# A helical minibinder against Propionibacterium freudenreichii inorganic pyrophosphatase

The starting design is a 72-residue minibinder that rests two helices against inorganic pyrophosphatase from Propionibacterium freudenreichii.

Target sequence: MGDKGFNTSFEGPLFRELLSRPVRLDRPKGSRHPRFPSIVYPVDYGYVDLKSVDGEGLDVFVGTLPEHRVTGVILCLDLMKQELEPKVLISCTSEEIGIVRNFLEQELHMLVWSSSDAA

Starting design: MKKELKEFIIEIAEETIEKYLRYEEIVKMYENGEISEEDLKKAREERRFANRLKRKIGIAAYRKAIKALKKQ

Computed backbone of the complex, before any changes:
Amino acid sequence: MGDKGFNTSFEGPLFRELLSRPVRLDRPKGSRHPRFPSIVYPVDYGYVDLKSVDGEGLDVFVGTLPEHRVTGVILCLDLMKQELEPKVLISCTSEEIGIVRNFLEQELHMLVWSSSDAA
Amino acid sequence: MKKELKEFIIEIAEETIEKYLRYEEIVKMYENGEISEEDLKKAREERRFANRLKRKIGIAAYRKAIKALKKQ
């Protein structure tokens, strides 16, 4: 392995495999947070439907671009749960990425780092 | 530094995808009768353990990112 594998694009084989899987949008844009009803999802939210006994999936936001591709990743730290999870952004415009970032930080009170934060 | 942060975020996302795919394969093996329920329980415990490691690594990454943002 001569290549360190550092990657600045979303075109790698793992992202392609994720994109090949069905997406289940259980929190579409405009729907309310199940615990805090005043919180409204600003972009379609759901998970990739991976075969699992527990039904657990990888969280995604789905935007309005016509191409089915990953356009960003937001790394989230939920301090209450002490969990670090990536949220994969599929077909999100630059505006939708900003909207999702602000939603996670301001409404859901997560600590976030966006792949779009690079200067 | 900011390019390194993007690379780190992508790496974490790829590692997460890979762990989900690995677990999916183990679940399929159980559903096909190739491994026992006890083997599946062990895989679930190992997945939970790996998630705890990711949390600890993520906190360090958080502190690094906050430090970089405060210097802007």
């Amino acid at each position: 392995m001569g290549d360190k594998g550092f990657n600045t694009s979303f075109e790698g084989p793992l992202f392609r495999e994720l994109l090949s899987r069905p997406v289940r949008l259980d929190r579409p844009k405009g729907s309310r947070h199940p615990r805090f009803p005043s919180i409204v999802y600003p972009v379609d939210y759901g998970y990739v439907d991976l075969k699992s006994v527990d039904g657990e999936g990888l969280d995604v936001f789905v935007g309005t671009l016509p191409e089915h591709r990953v356009t960003g990743v937001i790394l989230c730290l939920d301090l209450m749960k002490q969990e670090l999870e990536p949220k994969v952004l599929i077909s999100c415009t630059s505006e939708e990425i900003g909207i999702v970032r602000n939603f996670l930080e301001q409404e859901l009170h997560m600590l976030v780092w966006s792949s779009s934060d690079a200067a | 530094m900011k390019k390194e942060l993007k690379e780190f975020i992508i790496e974490i996302a790829e590692e997460t995808i890979e762990k989900y795919l690995r677990y999916e394969e183990i679940v399929k093996m159980y559903e096909n009768g190739e491994i026992s329920e006890e083997d599946l329980k062990k895989a679930r415990e190992e997945r939970r353990f790996a998630n705890r490691l990711k949390r600890k690594i993520g906190i360090a990454a958080y502190r690094k990112a906050i430090k970089a943002l405060k210097k802007q």

Helix 1 makes most of the contacts. Its I9, A13 and I17 cover a hydrophobic surface that includes the target's L14, F15, V73, L75 and W113, while its E24 pairs with the target's R21. From helix 2, R47 and R55 form salt bridges with the target's E56 and E83, and Y62 lies against the target's L77 and L111.

All structures here are predicted, and every binding outcome is computed from them, not measured. Each step is compared with the parent sequence, the best design up to that point.

## K3Y + V27W

Upon K3Y + V27W, the complex is predicted to form about as readily. Position 3 only grazes the target with either side chain. The larger W27 adds the target's K51 to valine's contact with V53, but the binder's Y20 loses its hydrogen bond to the backbone of target G57. Neither mutation is kept.

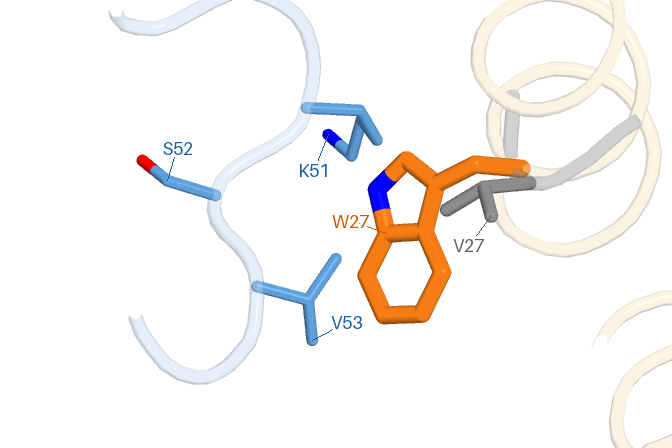
V27W beside target K51, S52 and V53, with the old side chain gray, the new one orange and target residues blue. In every panel, a dashed line is a polar contact in that particular model; the description keeps to bonds found in a majority of the models.

## I10L

Put simply, I10L leaves the modelled binder sticking much as before. Leucine trades the target's N7 and T8 for S9 while holding on to F10 and F15. Either aliphatic shape seems to suit these aromatic rings, and the parent sequence stays.

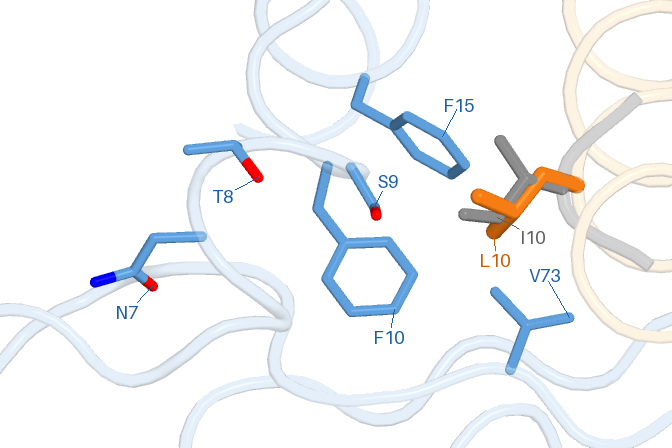
I10L with target N7, T8, S9, F10, F15 and V73.

## Y62F

Following Y62F, the target is predicted to be bound better. The pose shifts, and the ring moves from the target's L77 and L111 to L75, L84 and W113. Along helix 1, Y20 gains the target's K51 and S52 and L21 gains L50, while some contacts near the target's N-terminus lapse. Removing the hydroxyl plausibly lets the ring settle among nonpolar side chains. Y62F is carried forward.

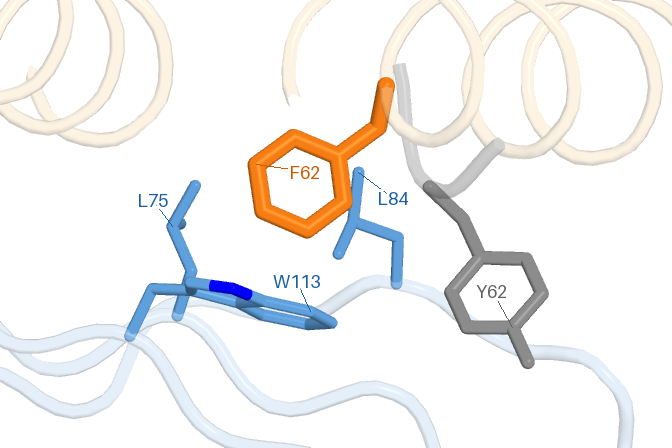
Y62F with target L75, L84 and W113, the old binder overlaid on the new pose.

## E24K

Upon E24K, the complex is predicted to form far less readily, and no reliable placement emerges. In the parent sequence, E24 forms a salt bridge with the target's R21 and touches L50. Lysine would put a positive charge near that arginine, probably turning attraction into repulsion. E24 stays.

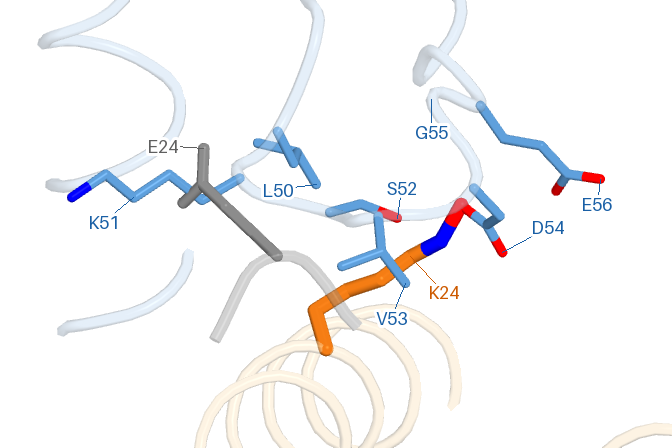
E24K with the target segment from L50 to E56.

## L21N + F62H

Put simply, L21N + F62H makes the binder stick far less tightly in the prediction, leaving its position uncertain. L21 had rested on the target's E17 and L50, and F62 on L75, L84 and W113. Both replacements bring polar groups to hydrophobic contacts, a likely cost, though their shares cannot be separated. Both are dropped.

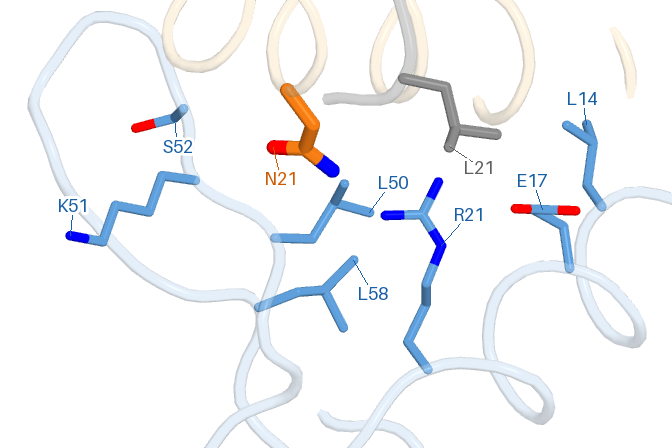
L21N, overlaid on the earlier pose, with target L14, E17, R21, L50, K51, S52 and L58.

## I12V + Y23W

Following I12V + Y23W, the target is expected to be bound better. V12 still meets the target's L75, and W23 lies on S52 and V53 as tyrosine did. The broader indole may cover that loop more fully, but the contacts do not explain the gain. A few even disappear, including a hydrogen bond from the binder's R48 to the backbone of target V53. The pair enters the parent sequence, with neither credited alone.

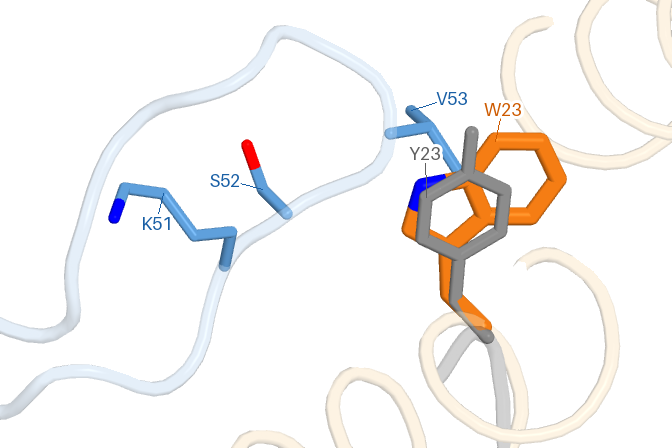
Y23W beside target K51, S52 and V53.

## Y20M

Upon Y20M, the modelled complex forms about as readily. Methionine reaches the same target residues as tyrosine, L50, K51, S52 and L58, and the binder's I17 picks up L58 too. This site appears to need hydrophobic bulk more than an aromatic ring. The parent sequence keeps Y20.

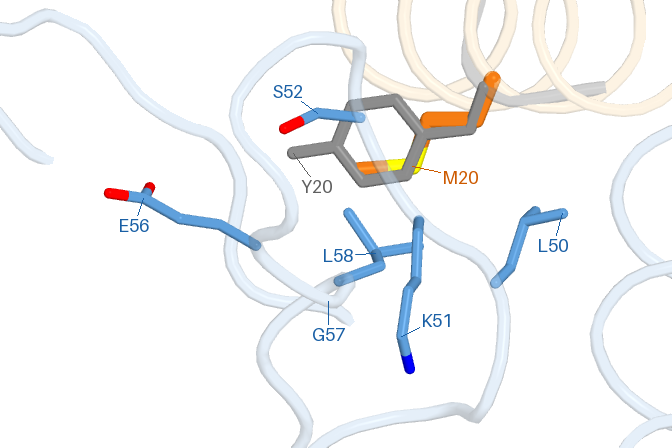
Y20M with target L50, K51, S52, E56, G57 and L58.

## R55K

Put simply, R55K makes this binder stick far less tightly in the model, which finds no dependable pose. R55 had lain against the target's E83 and formed a salt bridge with it. Lysine is shorter and offers fewer hydrogen bonds, but it retains the charge, so the old contacts do not explain a loss this large. The mutation is discarded.

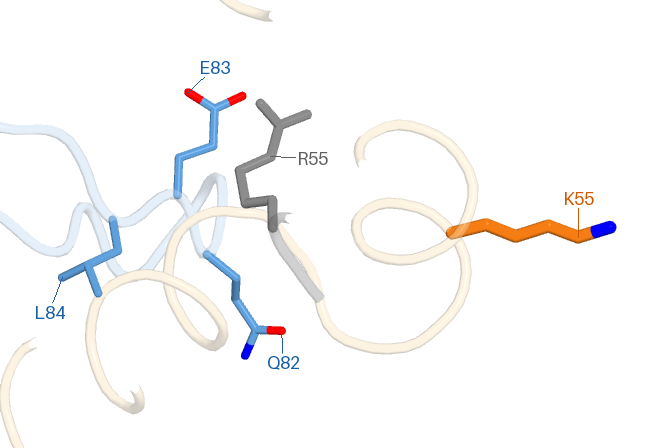
R55K, overlaid on the earlier pose, with target Q82, E83 and L84.

## I17R

Following I17R, the target is predicted to be bound far worse, with no trustworthy arrangement of the chains. I17 sits against the target's L14, F15 and L18. Arginine would probably bury a long, charged side chain in this oily patch. Isoleucine remains.

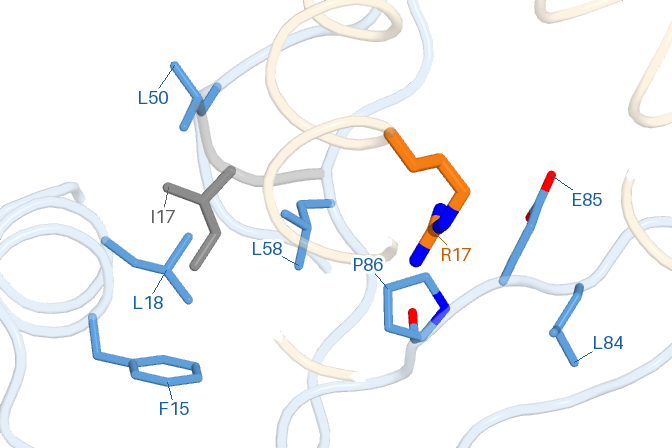
I17R, overlaid on the earlier pose, with target F15, L18, L50, L58, L84, E85 and P86.

## K2Y + R48K

Upon K2Y + R48K, the complex is computed to form far less readily, without a well-defined pose. K2 had touched the target's A118, while R48 lay on V53 and paired with D54. A weakened salt bridge or a poorly fitting ring could be responsible, but neither mutation is tested alone. Both are left behind.

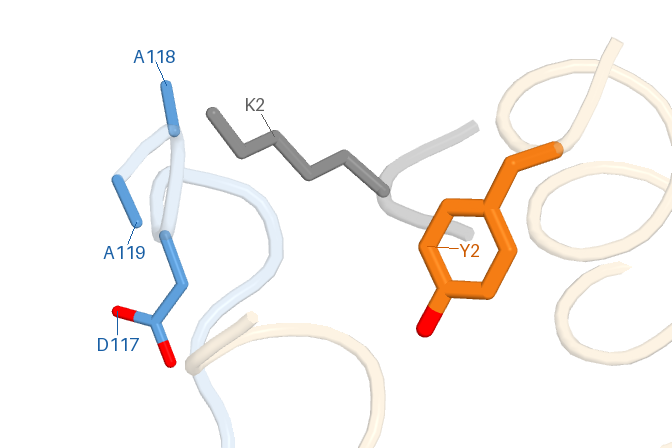
K2Y, overlaid on the earlier pose, with target D117, A118 and A119.

## R47M + G58R

Put simply, R47M + G58R makes this binder stick more tightly, as modelled. In the parent sequence, R47 rests on the target's V53 without its original salt bridge, and methionine keeps that contact with an uncharged side chain. The binder's G58 had no steady partner, whereas R58 brushes the target's L84. The binder's R44 also regains contact with V53. A better nonpolar match at 47 and a steadier helix without glycine are both plausible causes. The two are carried forward together.

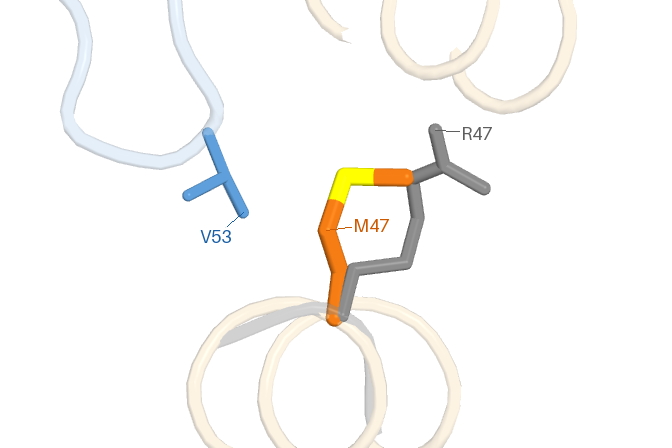
R47M beside target V53.

## R44K

Following R44K, the target is predicted to be bound about as well. Both side chains lean on the target's V53, presumably through their hydrocarbon stems, so the charged tip seems to matter little. R44 stays.

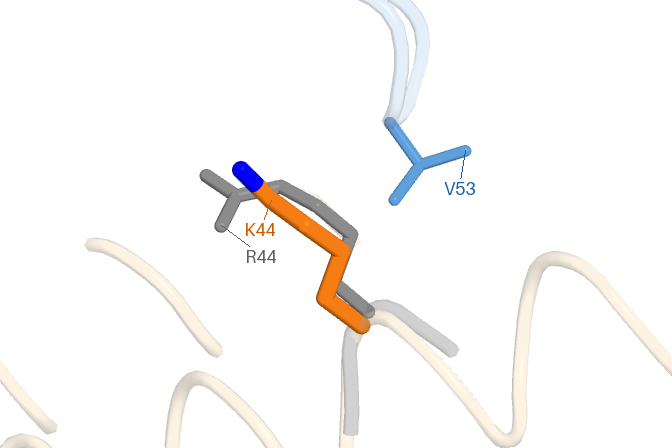
R44K beside target V53.

## R58K

Upon R58K, the complex is expected to form about as readily. Like arginine, lysine only skims the target's L84, which suggests no special role for the guanidinium group. The parent sequence is unchanged.

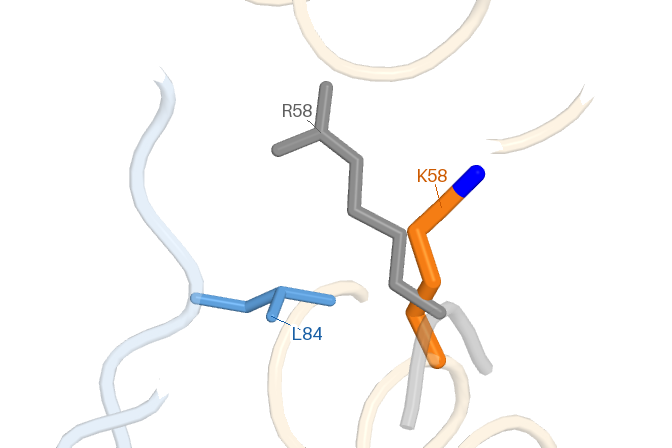
R58K beside target L84.

## E7N + R55K

Put simply, E7N + R55K leaves predicted binding about where it was. N7 gives up the contact that E7 made with the target's T8, while K55 preserves the salt bridge to the target's E83. Lysine can therefore serve here, despite its earlier large loss. Both the parent sequence and the accompanying mutation differ from that step, so the reason is unresolved. Neither mutation is adopted.

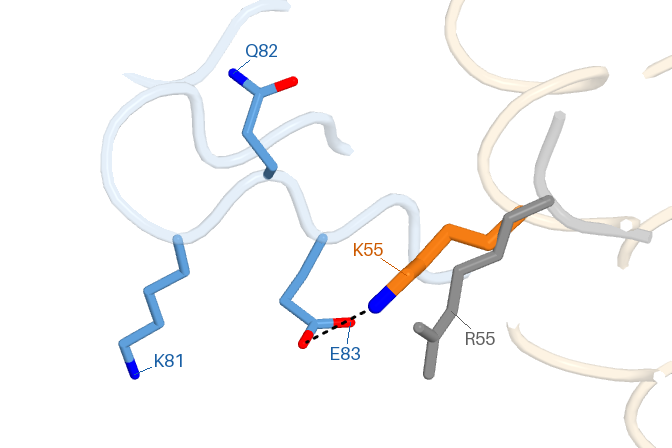
R55K with target K81, Q82 and E83.

## I59L

Following I59L, the target is bound better in the prediction. Leucine touches the target's Q82 and L84 just as isoleucine did, so the contacts offer no explanation. Its different branching may fit more comfortably, and leucine generally favors helices more. I59L joins the parent sequence.

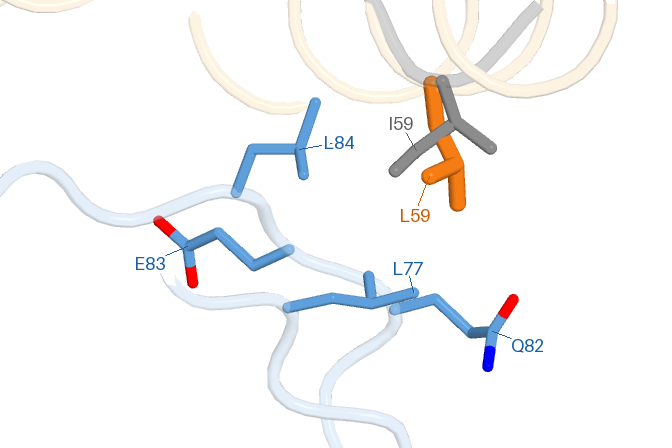
I59L with target L77, Q82, E83 and L84.

## Y20M + R55K

Upon Y20M + R55K, the complex is predicted to form about as readily. M20 again retains the target's L50, K51, S52 and L58. K55 loses arginine's contact with the target's Q82 but keeps the salt bridge to E83, further evidence that either positive residue can work in this background. The pair is not kept.

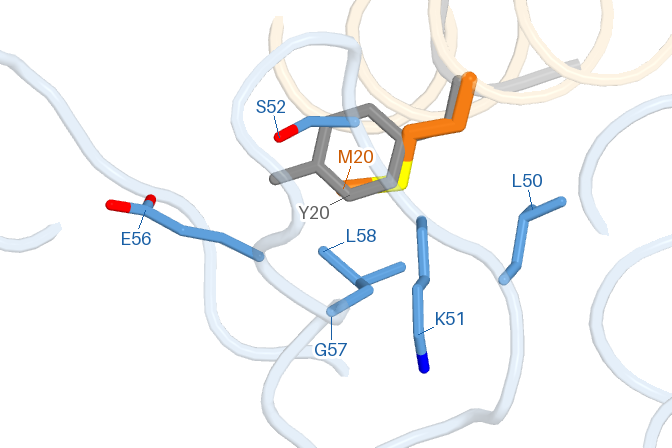
Y20M with target L50, K51, S52, E56, G57 and L58.

## The resulting design and the target's preferences

The best design carries I12V + Y23W + R47M + G58R + I59L + Y62F. Its predicted binding is far better than that of the start, and its interface is modelled with confidence.

Final design: MKKELKEFIIEVAEETIEKYLRWEEIVKMYENGEISEEDLKKAREEMRFANRLKRKIRLAAFRKAIKALKKQ

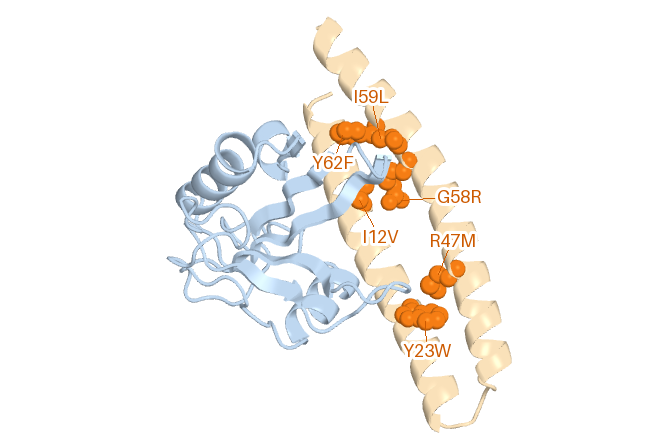
The whole final complex, with the target pale blue, the binder pale orange and side chains that differ from the start as orange spheres.

The predictions favor a hydrophobic face on helix 1. The binder's I9, I10, A13 and I17 cover the target surface around F15, V73 and L75, and Y20 and L21 extend that face to the target's L50. Leucine is tolerated at binder position 10 and methionine at 20. On helix 2, they favor phenylalanine at 62 against the target's L84 and W113, and leucine at 59 against Q82 and L84. The binder's W23 and M47 suit the loop around target V53, although each arrives with a second mutation, V12 and R58 respectively.

Around that core, the predictions favor an acid at binder position 24 for the target's R21, and positive residues at 48 and 55 for its D54 and E83. Arginine is the safer choice at both, though lysine at 55 is tolerated in later backgrounds and lysine at 48 is never tested alone. Binder positions 44 and 58 accept either. The changes to avoid are a charge reversal at 24, arginine at 17, and polar replacements at 21 and 62 together.